The target was the addiction module antitoxin RelB from the Parcubacteria group, possibly a single domain of it.

Target sequence: MALSEFATEYSPIVVTRDIPALDTFWRKAVRSAIKEKLMTQPDVFGSPLRQSLKGFWKLRVGDYRVVYKTRGRKVTIFAILHRERIYQEMQKRMIV

Starting nanobody, numbered sequentially along the chain: QVQLQESGGGLVQPGGSLRLSCAASGSSINQKTWGWYRQVPGKERELVATITDGGMRFFADSARGRFTISRGNAKNTVYLQMNNLKPEDTAVYYCWSNRHPWDDDETWGQGTQVTVSS

The two are predicted to dock like this:
């Protein structure tokens, strides 16, 4: 490959809760956005989160947000949630 | 196709320990996430613990601090170490795995009974 892509890793709760909760349309839309934006330029397409979630980033996909962190060439997905649920749910997940 | 086989269940006294094993067999074993669920009769299955191929772990509140999850060297085996067992841990424990997070490609074992009683 001419350029290195970022690898993705998914938090177990994203695998067991967030992805199964998406309908067919949003599963495809979010999956494509992760591939095209986070696996290529995660610092360009996303925005940093603030306050209790400082250090995390978000990618907007319609009304959904993909919460992630990037270390080296790896993007770790911590949540795929409706925009209204991000802070509350991420705070619960960070306690665990 | 992949098949999961649990072992290690049984009867144990409160405060005791059990180690559950899950062995995967079949072709193209490249599951990305492994885990354990449990089910008490009349209730929904609940997640107990999960581990990714990268070693990231998650535990339900009821398991945290008492249970650990690990993978075998060949990555075809997942273990659940359960310590300080309580009567409320009594359930059928199911091994679970997922090949790819975006596909509905999950596999379940047949379950192994864990009974904690004095």

All structures and binding effects described here were predicted computationally, not measured in the laboratory.

In round 1, simulations predicted that the K32S+T33V+F58N variant would bind more favorably than the starting design. In CDR1, Thr33 had only grazed target Val15, whereas Val33 packed against Pro12 and Val15, a nonpolar helical surface suited to an aliphatic side chain. Asn58 in CDR2 kept the contacts of Phe58 with target Pro12 and Ile13, and neither residue at position 32 engaged the target steadily. Binder Pro101 lost contact with Tyr10. No single mutation could be credited, and the variant became the reference.

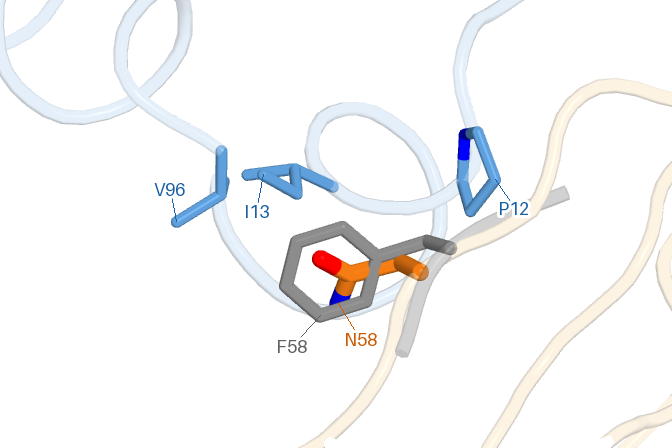
F58N beside target Pro12, Ile13 and Val96, with the old side chain in gray, the new one in orange and target residues in blue. Throughout, dashed lines are the polar contacts of just the one model drawn; the discussion ignores those that don't recur across predictions.

In round 2, W102D was predicted to undermine the interaction severely. Trp102 in CDR3 had hydrogen-bonded to target Tyr10 and packed against Tyr10, Ile19, Arg27, Val30, Arg31, Ile34 and Ile80. With aspartate, no reliable complex was obtained. A small, charged side chain probably could not fill this largely hydrophobic pocket, despite the nearby arginines.

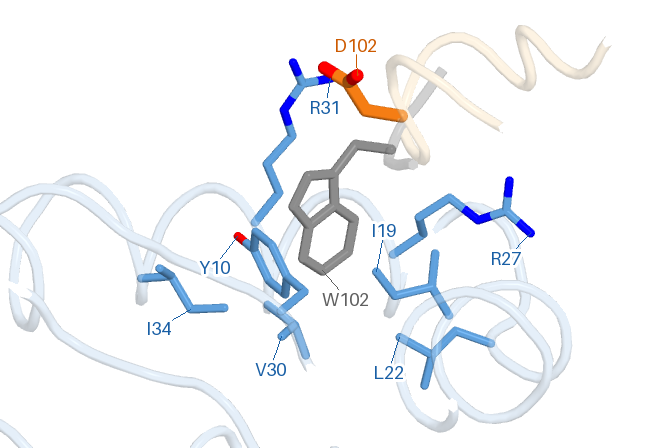
W102D superimposed on the reference pose, near target Tyr10, Ile19, Arg27 and Arg31.

In round 3, modeling suggested that, upon N58D+N98L+W102L, the binder lost affinity. Asp58 kept target Pro12 but not Ile13, and Leu98 in CDR3 only brushed Val15, against which Asn98 had packed. Leu102 reached just Tyr10, Ile19 and Arg31, without the hydrogen bond. Other contacts shifted in both directions, and the loss could not be assigned to one mutation.

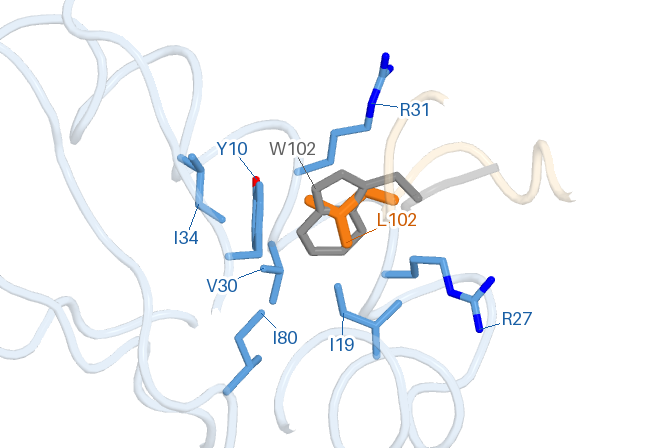
W102L among target Tyr10, Ile19, Arg31 and neighboring residues.

In round 4, the P101A variant was predicted to bind less favorably than the reference. Pro101 in CDR3 had rested against target Val15, whereas alanine contacted Tyr10 instead. The proline ring may both cover Val15 and stiffen the loop that presents Trp102.

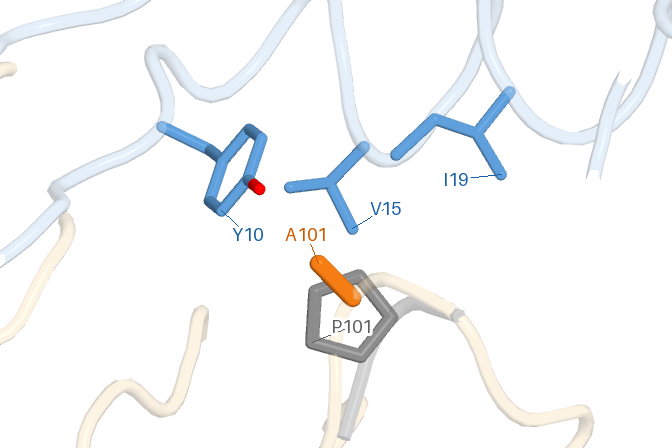
P101A with target Tyr10, Val15 and Ile19.

In round 5, V33F greatly weakened the modeled interaction. Valine had fitted against target Pro12 and Val15, but the phenylalanine variant had no dependable binding mode. The aromatic ring was presumably too bulky for this space.

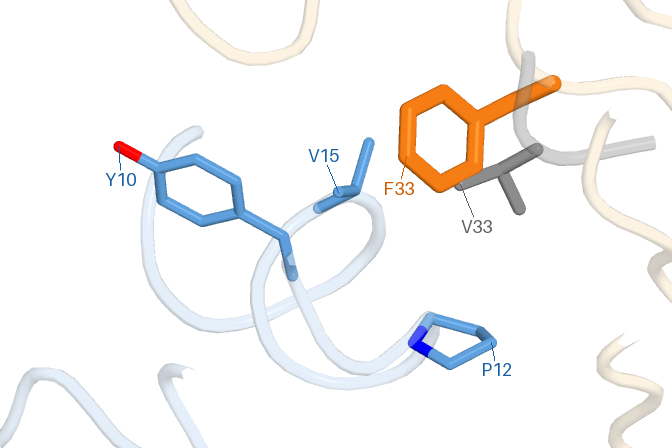
V33F with target Tyr10, Pro12 and Val15.

In round 6, modeling suggested that, upon W102L alone, the binder lost much of its affinity. Leucine packed against target Tyr10, Ile19, Val30 and Arg31, but gave up Arg27, Ile34, Ile80 and the hydrogen bond. Hydrophobicity thus seemed insufficient without the breadth and NH donor of the indole ring.

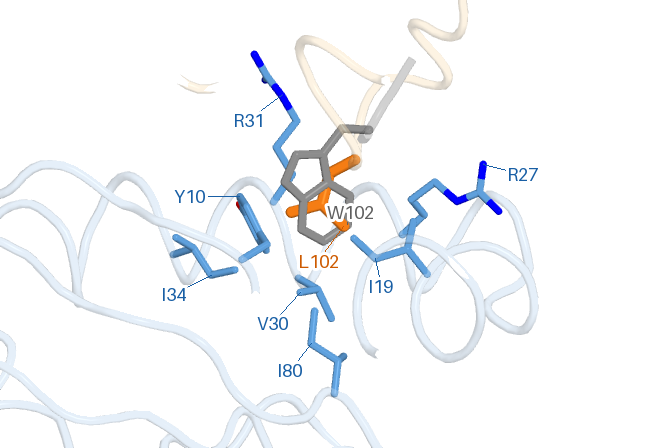
W102L with target Tyr10, Ile19, Val30, Arg31 and surrounding residues.

In round 7, the W102Q variant was computed to bind far less favorably than the reference, and it could not be placed on the target with confidence. Glutamine can donate a hydrogen bond, but probably lacked the nonpolar surface that tryptophan laid against target Ile19, Val30 and Ile80.

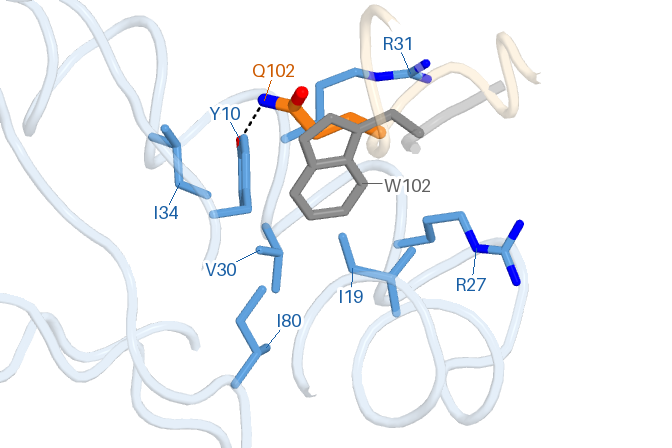
W102Q near target Tyr10, Ile19, Val30 and Ile80.

In round 8, N98L alone was predicted to reinforce the interaction. Leucine made less contact with target Val15 than asparagine had, while binder Pro101 regained Tyr10. The benefit may therefore have been indirect, through the shape of CDR3. The mutation, previously tested only in the round 3 combination, entered the reference.

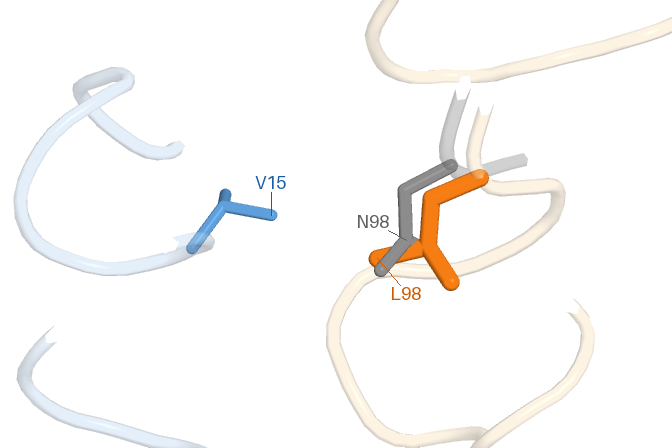
N98L beside target Val15.

In round 9, modeling suggested that, upon E106K, the binder gained affinity. Neither glutamate nor lysine at this CDR3 position contacted the target steadily. Elsewhere, framework Leu47 gained contact with target Thr16 and CDR2 Thr50 with Pro12, while Trp102 lost Ile34 and Asp103 lost its salt bridge to Arg31. These shifts did not clearly explain the gain. E106K was carried forward.

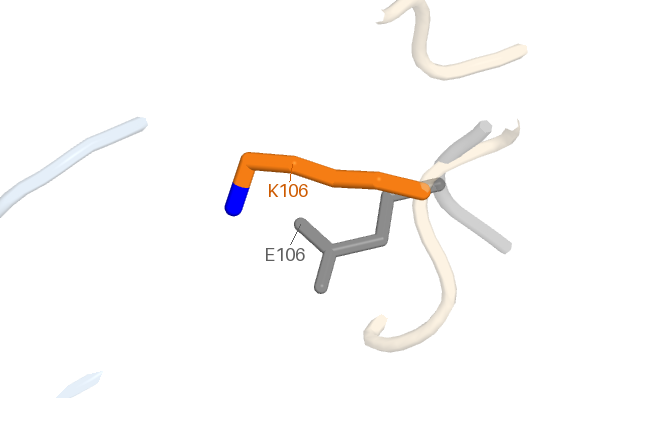
E106K, with no target residue close enough to be drawn.

In round 10, simulations predicted that the T52N variant would bind about as favorably as the reference. Like threonine, Asn52 in CDR2 packed against target Pro12, and its amide added hydrogen bonds to Glu9 and the Tyr10 backbone. However, binder Thr50 and Asn58 lost Pro12, and Met56 exchanged Tyr10 for Phe78, possibly canceling the benefit. Thr52 was retained.

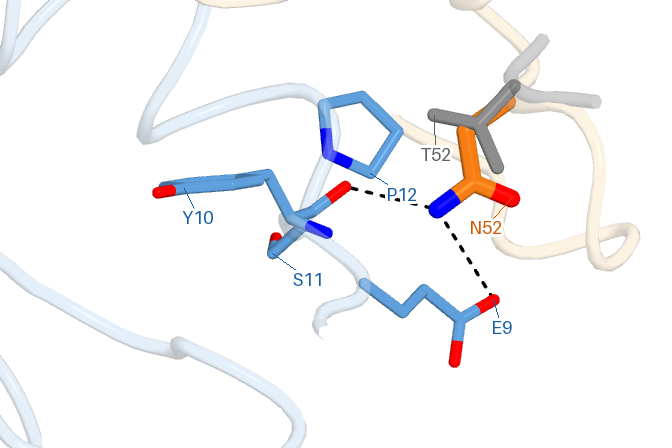
T52N with target Glu9, Tyr10, Ser11 and Pro12.

In round 11, R57I+N58Y+W102Q strongly undermined the predicted interaction. In CDR2, Ile57 only skimmed target Pro12, as arginine had, and Tyr58 preserved the contacts with Pro12 and Ile13. Gln102 hydrogen-bonded to Tyr10 but no longer reached Arg27, Val30 or Ile80, although binder Asp103 recovered its salt bridge to Arg31. Given round 7, W102Q was the likeliest cause, and the hydrogen bond apparently could not substitute for packing.

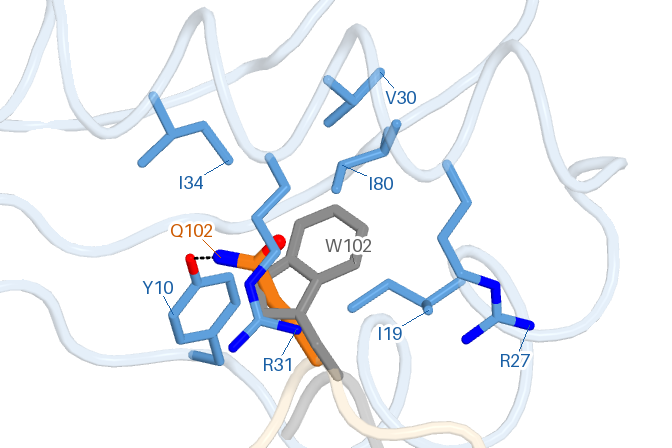
W102Q with target Tyr10, Ile19, Arg31 and adjacent residues.

In round 12, modeling suggested that, upon T52Q, the binder's affinity fell sharply. The threonine contact with target Pro12 gave way to an uncertain complex. Because asparagine had been tolerated, the extra methylene of glutamine, rather than its amide, was the probable obstacle.

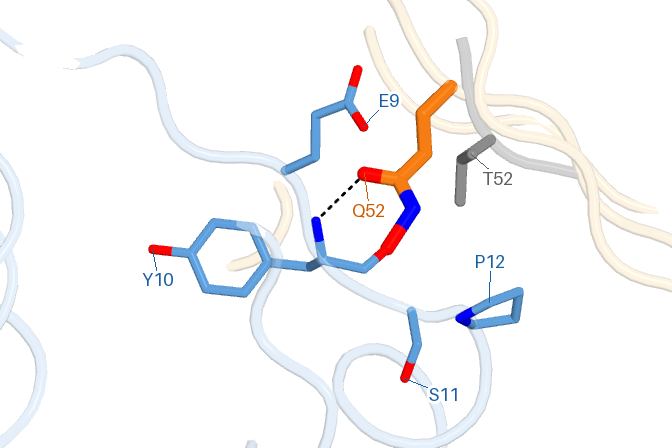
T52Q near target Glu9, Tyr10, Ser11 and Pro12.

In round 13, the H100D variant was computed to bind less favorably than the reference. His100 in CDR3 had made only marginal contact with target Arg31, whereas aspartate formed a salt bridge to it. Binder Trp102 also regained Ile34, while Met56 lost Tyr10. The contacts did not account well for the decline, though the ion pair may not have repaid the cost of desolvating its charges.

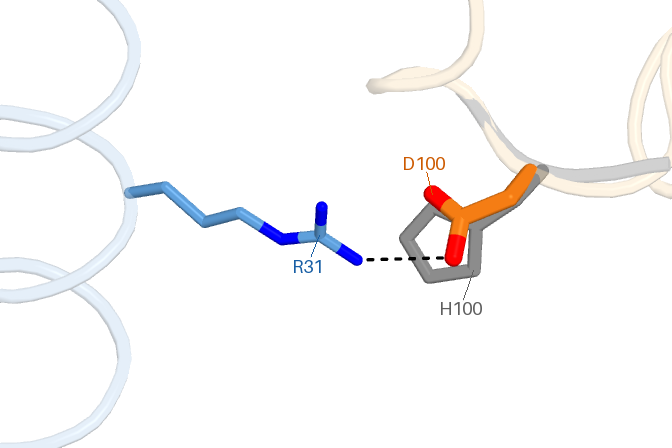
H100D beside target Arg31.

In round 14, T50Y was predicted to disrupt the interaction badly. Thr50 had packed against target Pro12, and no credible pose emerged with tyrosine. As at position 33, a large ring probably did not fit beside Pro12.

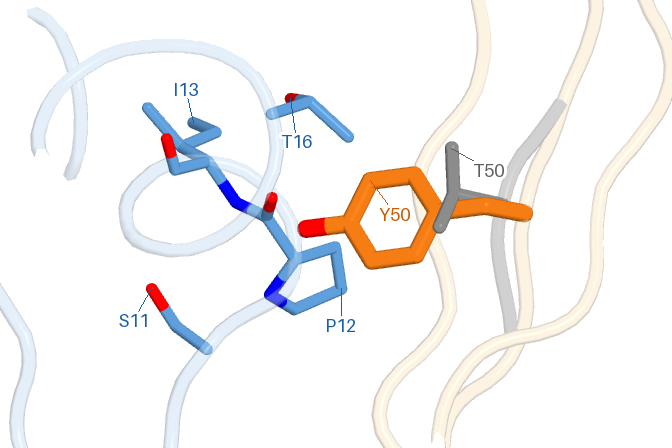
T50Y overlaid on the reference pose, near target Ser11, Pro12, Ile13 and Thr16.

In round 15, modeling suggested that, upon P101F, the binder suffered a large loss of affinity. Proline had sat against target Tyr10 and Val15, whereas the phenylalanine variant found no well-defined placement. Together with P101A, this implied a need for proline's compact shape or backbone constraint.

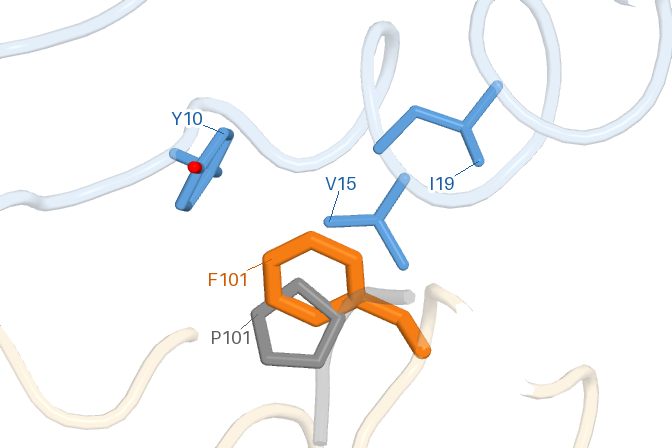
P101F with target Tyr10, Val15 and Ile19.

In round 16, simulations predicted that the G54Y+N58G+P101T variant would bind far less favorably than the reference. Gly54 in CDR2 had hardly touched target Glu9, whereas Tyr54 packed against Glu9 and Tyr10 and hydrogen-bonded to the Tyr10 backbone. Gly58 lost most of the packing on Pro12 and Ile13, while Thr101 kept Tyr10 and Val15. Binder Thr52 also lost Pro12, and Met56 lost Glu9 and Tyr10. Rearranged CDR2 packing or a looser CDR3 may have outweighed the new contacts, but the causes were not separated.

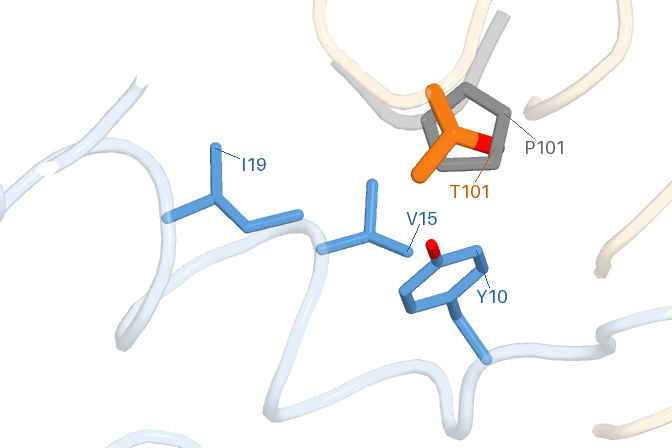
P101T with target Tyr10, Val15 and Ile19.

The best design overall was the round 9 reference, K32S+T33V+F58N+N98L+E106K. It was predicted to bind far more favorably than the starting nanobody, with a confidently modeled interface.

Final sequence: QVQLQESGGGLVQPGGSLRLSCAASGSSINQSVWGWYRQVPGKERELVATITDGGMRNFADSARGRFTISRGNAKNTVYLQMNNLKPEDTAVYYCWSLRHPWDDDKTWGQGTQVTVSS

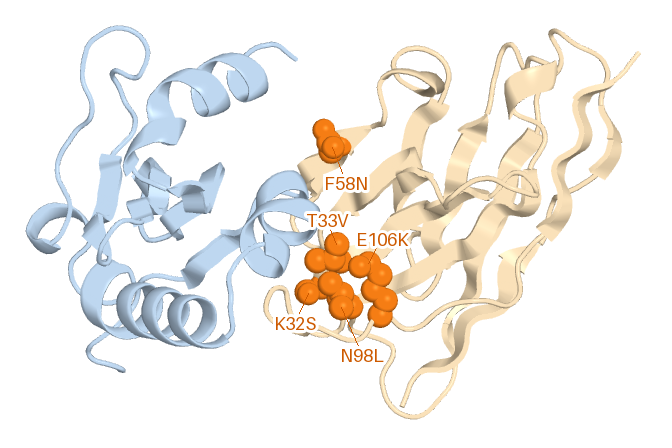
The final complex, with the target in pale blue, the binder in pale orange and side chains differing from the start as orange spheres.

Above all, the predictions favored tryptophan at binder position 102, hydrogen-bonded to target Tyr10 and filling the pocket lined by Ile19, Arg27, Val30, Arg31 and Ile80. Beside it, they favored Pro101 against Tyr10 and Val15. The target surface around Pro12, Ile13 and Val15 suited compact side chains: Val33, Thr50, threonine or asparagine at 52, and Asn58, although position 58 had also accommodated phenylalanine. Binder Met56 spanned target Glu9 to Pro12 and Thr76, Leu47 and Trp96 met Thr16, and Asp104 paired with Arg27, but these residues were never varied. Leu98 and Lys106 were favored despite little or no direct contact.

The predictions disfavored smaller replacements for Trp102, replacement of Pro101, aromatic rings at 33 and 50, and glutamine at 52. Added polar contacts brought no predicted gain at 52 and accompanied a loss at 100, so close steric fit appeared to matter more to this target than extra hydrogen bonds or salt bridges.